User: What surface does this nanobody cover on its target, the bacterial UPF0102 protein JGI23_01712?

Target: MKDKGKIGEEIAVKFLSEKGYKILRRNYRFGHGEIDIIAMDGDILVFVEVKTRFSDKFGLPEDSVTIKKRKQLKKIAGAFLQFNDVKFSECRFDVVSIILQGRNVQINHIENAFQ

Starting nanobody: QVQLVESGGGLVQAGGSLRLSCAASGRTFSIKAMGWFRQAPGKEREFVAAILRSLGITYYADSVKGRFTISRDNAKNTVYLQMNSLKPEDTAVYYCAARGGAGRYKSAEYVDYWGQGTQVTVSS

Co-folded model of the target and the binder:
Amino acid sequence: MKDKGKIGEEIAVKFLSEKGYKILRRNYRFGHGEIDIIAMDGDILVFVEVKTRFSDKFGLPEDSVTIKKRKQLKKIAGAFLQFNDVKFSECRFDVVSIILQGRNVQINHIENAFQ
Amino acid sequence: QVQLVESGGGLVQAGGSLRLSCAASGRTFSIKAMGWFRQAPGKEREFVAAILRSLGITYYADSVKGRFTISRDNAKNTVYLQMNSLKPEDTAVYYCAARGGAGRYKSAEYVDYWGQGTQVTVSS
């Protein structure tokens, strides 16, 4: 049960790496929050929220990010930029939604999930 | 192709506040970030603050975090720097900066457009 997030993050990292993303950081913490994955898609800096759910054969995972969480993630991203010297052309927030269904893995990568 | 015009500088006593403005004109659609650098006499130009166009993410130099706030008005293509709790060491010419291409957020090397600068003087 407590391994669900770790399993999902490992899947997301492998998925993004296979897409050609360069992983810069995992679990970047600032204050009371964190960004799950920070990566480069070419020269675009991508902040990734990973959402993982075990499917009971019903319902879709919630892909949306609350307004409160969006504000928190932007603050953490600002801290990352303050303390890390990364060259990029622009940045975005993505969601990687993962449904674990027995041995099956369903991945939905939502680019520009919020602004 | 892009012109930047600063305003709002002046003389203020330590502990006081100033608000700088920078209006962008020309081909502003190409701008991906705007911000501020400053240069004190005898020193190199240093990063102060920036704001990203697409997400509004802000970032600051350590020396000003908590005292300075950068914001923007997209309708006016204008960025602001609210400077509170000013110190004599904040005395400098403040330059508006804009970046259209890839770059490092603290590096003047990657700034594509500069304003002419506005003097800020903080007396003790």
């Amino acid at each position: 049960m407590k391994d669900k997030g770790k399993i999902g993050e490992e899947i997301a990292v492998k998925f993004l790496s296979e897409k050609g993303y360069k992983i810069l950081r995992r679990n970047y913490r600032f204050g009371h929050g964190e960004i799950d994955i920070i990566a480069m898609d070419g020269d675009i800096l991508v902040f990734v929220e990973v959402k993982t759910r075990f499917s009971d054969k019903f319902g879709l995972p919630e892909d949306s990010v609350t307004i409160k969480k969006r504000k928190q993630l932007k603050k953490i991203a600002g801290a990352f930029l303050q303390f890390n010297d990364v060259k990029f052309s622009e940045c975005r927030f993505d969601v990687v939604s993962i449904i674990l269904q027995g041995r099956n893995v369903q991945i939905n990568h939502i680019e520009n999930a919020f602004q | 192709q892009v012109q930047l015009v600063e305003s709002g500088g002046g003389l203020v006593q330590a502990g006081g506040s100033l608000r700088l403005s920078c209006a962008a004109s020309g081909r502003t659609f190409s701008i991906k970030a705007m911000g501020w650098f400053r240069q004190a006499p005898g020193k190199e130009r240093e990063f102060v603050a920036a704001i990203l166009r697409s997400l509004g993410i802000t970032y600051y130099a350590d020396s000003v975090k908590g005292r300075f706030t950068i914001s923007r008005d997209n309708a006016k293509n204008t960025v602001y720097l609210q400077m509170n709790s000013l110190k004599p060491e904040d005395t400098a010419v403040y330059y508006c900066a804009a970046r259209g291409g890839a770059g490092r957020y603290k590096s003047a090397e990657y700034v594509d457009y500069w304003g002419q600068g506005t003097q800020v003087t903080v007396s003790s």

Advisor: It covers a helix bearing the target's Leu81 and Gln82, the following loop through Phe88, and a strand from Glu90 to Phe93. Numbering is sequential along each chain, not an antibody scheme. Every structure and outcome here is computed, not measured.

User: Each variant swaps binder residues in the best design so far. Tyr59 in CDR2 rests on target Leu81. If I introduce Y59S, does predicted binding go down?

Advisor: Yes, it drops. Serine only grazes target Gly78 and Gln82, and is probably too short to cover the helix.

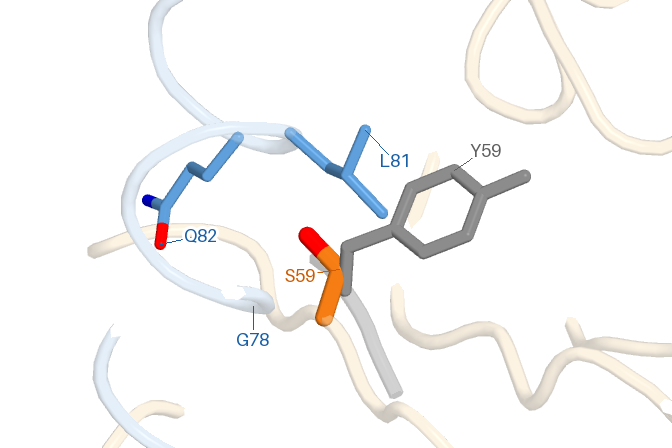
Y59S near target Gly78, Leu81 and Gln82, with the old side chain gray, the new orange and target residues blue. Only one of the repeated predictions is pictured each time, with dashes for its possible hydrogen bonds; a bond that most other predictions lack is treated as absent in the text.

User: Leu55 in CDR2 lies against target Cys91, Arg92, Phe93 and Gln115. Does L55F improve predicted recognition?

Advisor: No, it is about unaffected, so leucine stays. Phenylalanine meets the same residues, suggesting either hydrophobic side chain serves.

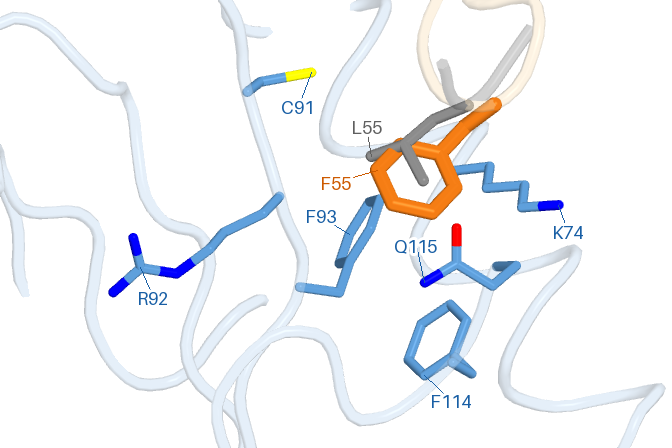
L55F near target Cys91, Arg92, Phe93 and Gln115.

User: Leu52 in CDR2 touches target Phe88, and Tyr110 in CDR3 touches target Lys87. How does L52F with Y110R rate for predicted affinity?

Advisor: Strongly negative, most likely. No reliable complex emerges. The ring may crowd the site, or arginine may repel that lysine.

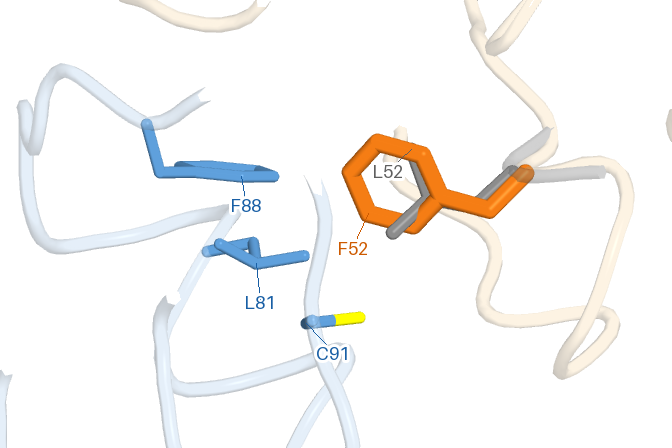
L52F overlaid on the earlier pose, near target Leu81 and Phe88.

User: Ile57 in CDR2 skims target Ala77, Leu81 and Phe93, among others, while Tyr59 rests on that leucine. After I57R with Y59R, how well does it bind?

Advisor: Far less well, by prediction, with no dependable pose. Two long, charged side chains probably suit this largely nonpolar patch poorly.

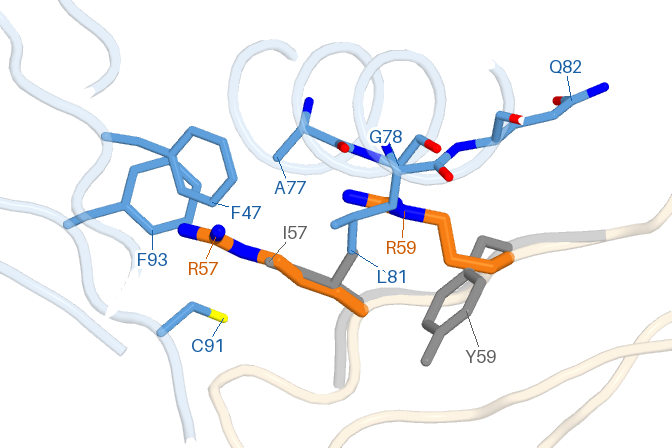
I57R and Y59R overlaid on the earlier pose, near target Ala77, Leu81 and Phe93.

User: Gly103 in CDR3 shares a backbone hydrogen bond with target Phe88. Is modelled binding enhanced by G103R?

Advisor: No, greatly diminished, and the placement becomes uncertain. With the backbones so close, arginine may not fit.

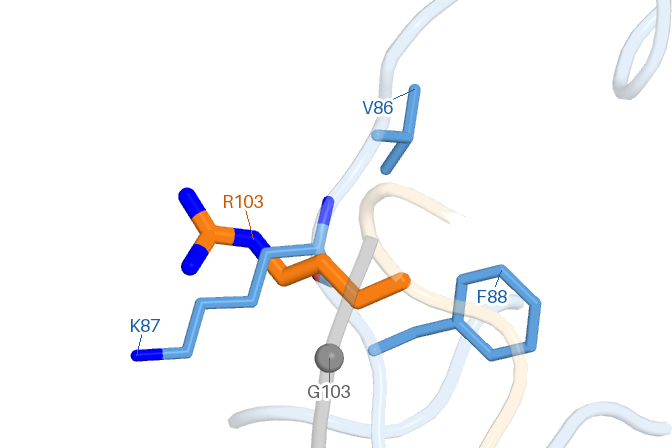
G103R overlaid on the earlier pose, near target Lys87 and Phe88.

User: In CDR3, Gly101 brushes target Phe88 and Ser89, and Tyr105 has no steady partner. With G101T and Y105E, does predicted binding fall?

Advisor: Yes, steeply, leaving no credible pose. Threonine might restrict the loop, or glutamate might repel target Asp85.

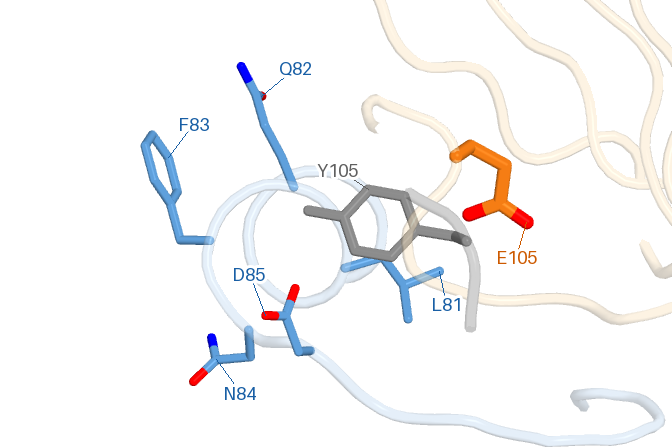
Y105E near target Leu81, Gln82 and Asp85.

User: Arg104 in CDR3 lies against target Asp85 and Lys87, bonding to the aspartate's backbone and pairing with its charge. Does R104N improve predicted recognition?

Advisor: Yes, and this becomes the best design so far. Asparagine only brushes that loop, but binder Lys106 takes over the salt bridge and Tyr59 reaches target Gln82. Removing a long side chain may let its neighbours settle.

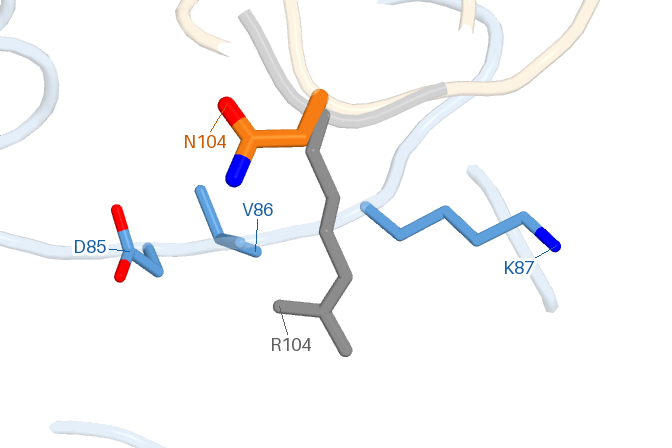
R104N near target Asp85, Val86 and Lys87.

User: Now Ser54 in CDR2 hydrogen-bonds to target Glu90, Ala102 in CDR3 touches target Ser89, and Tyr105 meets target Phe88. Rate S54Y, A102D and Y105R together.

Advisor: Very negative for predicted affinity, with no trustworthy pose. Added bulk or charge could disturb the fit, but no swap can be singled out.

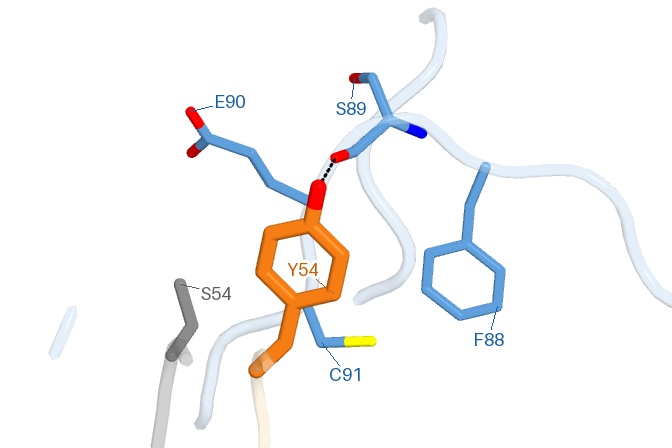
S54Y near target Ser89, Glu90 and Cys91.

User: Lys32 in CDR1 forms a salt bridge with target Glu90. After K32N, how well does it bind?

Advisor: Probably about as well as before, so lysine stays. Asparagine and binder Tyr105 both hydrogen-bond to target Ser89's backbone, perhaps offsetting the lost bridge.

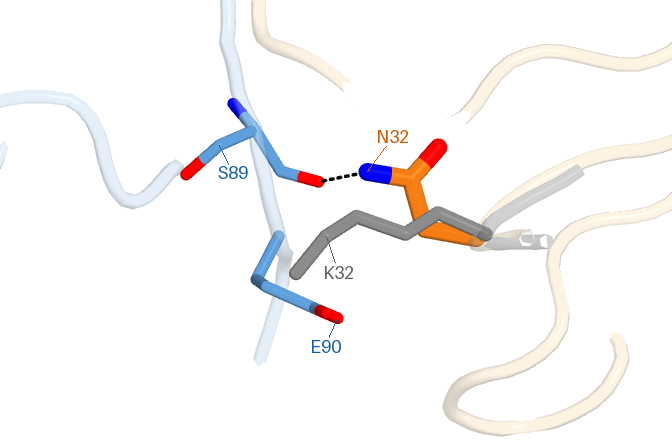
K32N near target Ser89 and Glu90.

User: Lys106 in CDR3 bonds to the backbone of target Leu81, Gln82 and Asn84, and pairs with Asp85. Is modelled binding enhanced by K106Y?

Advisor: No, diminished. Tyrosine hydrogen-bonds to target Asp85 but loses the backbone bonds, and binder Asp62 releases target Gln82. A ring may sit awkwardly at the helix end.

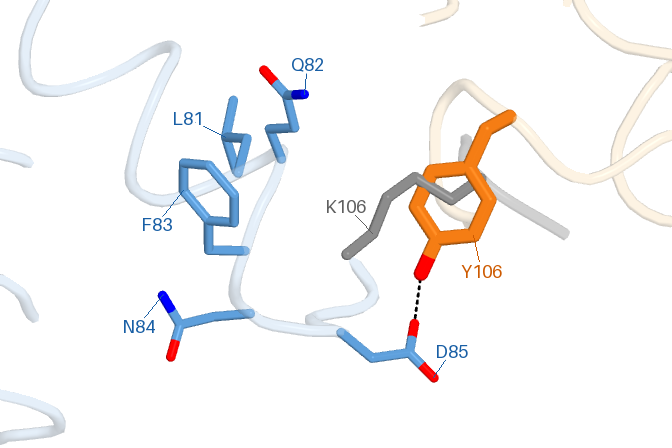
K106Y near target Gln82, Asn84 and Asp85.

User: Ala102 touches target Ser89, Lys106 caps that helix, and Tyr110 meets target Lys87. If I introduce A102R, K106W and Y110I, does predicted binding go down?

Advisor: Yes, sharply, and no convincing complex forms. Crowding by arginine or tryptophan is plausible, as is the loss of Tyr110's ring.

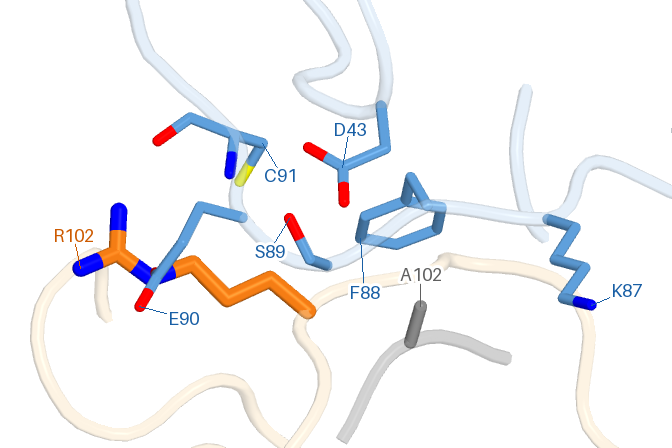
A102R overlaid on the earlier pose, near target Lys87, Phe88 and Ser89.

User: Does Y110L alone, at the contact with target Lys87, improve predicted recognition?

Advisor: No, it worsens greatly, with no settled pose. Tyrosine's flat ring may support the lysine or brace CDR3 in a way leucine cannot.

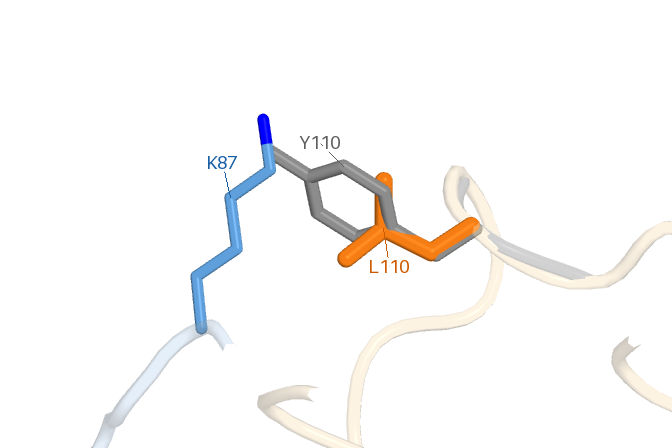
Y110L overlaid on the earlier pose, near target Lys87.

User: Gly103 still bonds to target Phe88's backbone. Rate G103Q for predicted affinity.

Advisor: Heavily negative, most likely. The pose is again unreliable although glutamine is neutral, pointing to size or backbone shape more than charge.

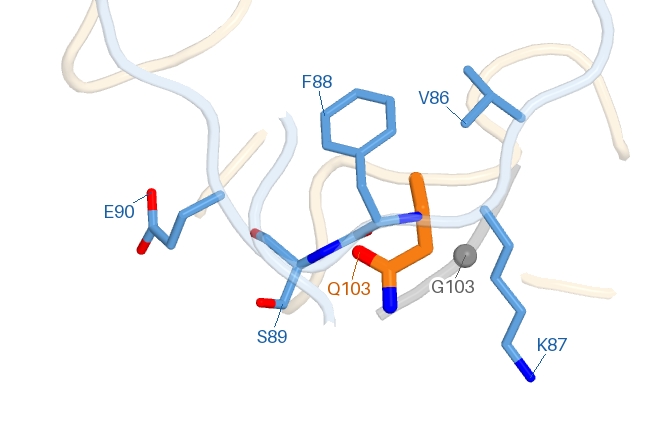
G103Q overlaid on the earlier pose, near target Lys87, Phe88 and Ser89.

User: Leu55 lies on the target's strand, Ile57 on target Lys74 and Ala77, and Tyr59 on target Gly78, Leu81 and Gln82. How does it bind after L55R, I57V and Y59F?

Advisor: Probably far less well, with no dependable placement. Arginine beside target Arg92 is a suspect, though the swaps cannot be separated.

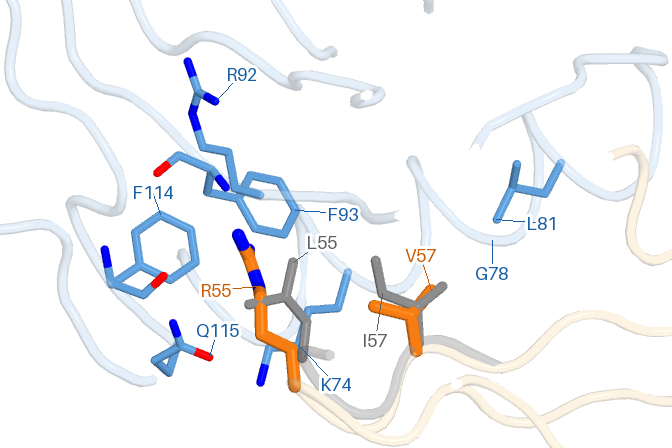
L55R and I57V overlaid on the earlier pose, near target Lys74, Arg92 and Phe93.

User: Is modelled binding enhanced by G103A, at the backbone bond to target Phe88?

Advisor: No, greatly diminished. Even a methyl group leaves the pose uncertain, suggesting the loop needs glycine's compactness or backbone freedom.

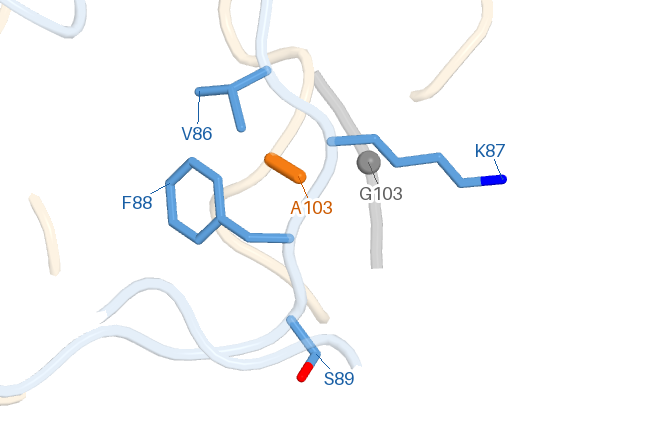
G103A overlaid on the earlier pose, near target Val86, Lys87 and Phe88.

User: Asn104 brushes target Asp85 through Lys87, and Lys106 holds the helix end and that aspartate. With N104H and K106T, does predicted binding drop?

Advisor: Yes, it does. Histidine lies along the loop and hydrogen-bonds to target Asp85, which threonine scarcely reaches. In this setting, that may not repay the lysine's lost bonds.

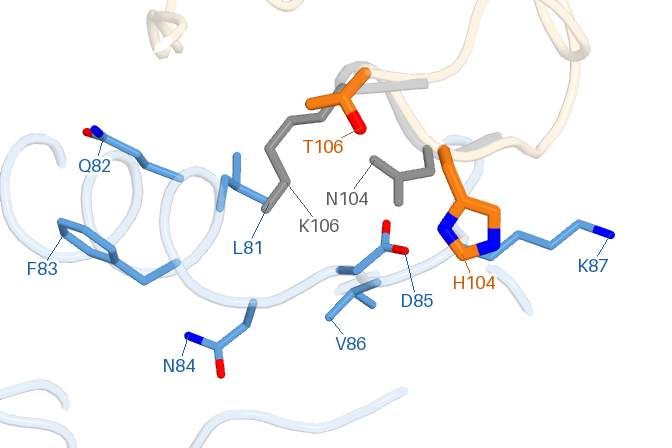
N104H and K106T near target Gln82, Asp85 and Lys87.

User: Tyr59 covers target Gly78, Leu81 and Gln82. Does Y59N improve predicted recognition?

Advisor: No, it is roughly unchanged, so tyrosine stays. Asparagine bonds to target Gly78's backbone and touches Gln82, perhaps compensating as serine does not. Binder Ser54 gains contacts while Ile57 and Lys106 lose some.

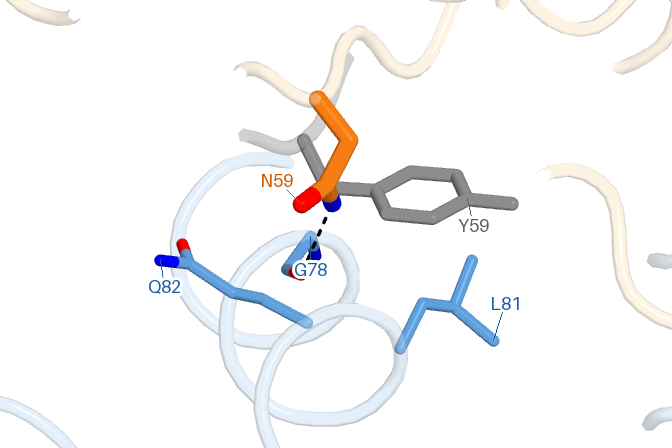
Y59N near target Gly78, Leu81 and Gln82.

User: Tyr105 meets target Phe88, and Lys106 holds the helix end and target Asp85. Rate Y105G with K106T for predicted affinity.

Advisor: Positive, most likely, making this the best design so far. Neither new residue touches much, but binder Leu52 gains target Leu81, Arg99 bonds to target Ser89's backbone, and Ala102 meets target Lys87. Smaller side chains may let CDR3 reseat, though neither swap is tested alone.

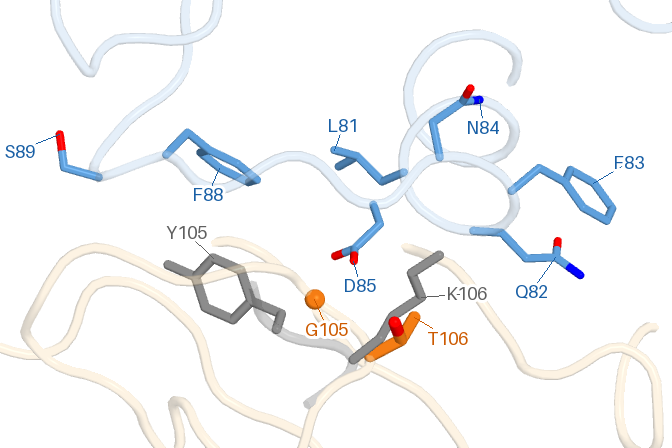
Y105G and K106T near target Gln82, Asp85 and Phe88.

User: Phe29 in CDR1 has no steady contact, Lys32 pairs with target Glu90, and Asn104 now hydrogen-bonds to target Asp85. After F29S, K32N and N104H, how well does it bind?

Advisor: Probably better than before, so all three are kept. Neither CDR1 residue makes steady contact. Histidine bonds to the backbone of target Val86 and Phe88 and lies against the latter. Binder Ala102 also bonds to that phenylalanine's backbone and Tyr110 to target Asp85, while Arg99 lets go. Closer pairing of the loops may explain the gain, but the credit is shared.

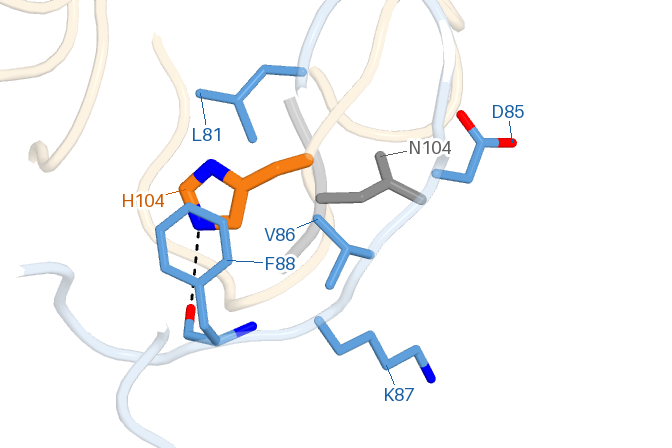
N104H near target Asp85, Val86 and Phe88.

User: Which design is best overall?

Advisor: That one, predicted to be far better than the start, with a confidently modelled interface. Relative to the start it carries F29S, K32N, R104H, Y105G and K106T.

Final nanobody: QVQLVESGGGLVQAGGSLRLSCAASGRTSSINAMGWFRQAPGKEREFVAAILRSLGITYYADSVKGRFTISRDNAKNTVYLQMNSLKPEDTAVYYCAARGGAGHGTSAEYVDYWGQGTQVTVSS

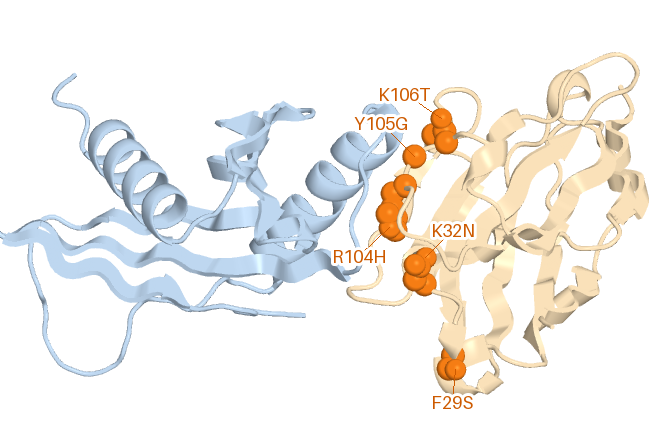
The final complex, with the target pale blue, the binder pale orange and side chains differing from the start as orange spheres.

User: What does this target want from a binder?

Advisor: The predictions favor hydrophobic CDR2 side chains: Leu52 on target Leu81 and Phe88, leucine or phenylalanine at 55 on the strand, and Ile57 on target Ala77 and Phe93. Tyrosine or asparagine at binder position 59 covers the helix. Polar contacts surround these, with Ser54 bonding to target Glu90, and framework Tyr60, Asp62 and Lys65 to target Gln82.

In CDR3, they favor Ala102 and His104 pairing with the target loop's backbone, glycine at 103, tyrosine at 110, and small residues at 105 and 106 together. The starting salt bridges appear dispensable. They disfavor any tested side chain at 103, leucine at 110, serine at 59 and tyrosine at 106. Every variant introducing arginine also fares far worse, though mostly alongside other swaps.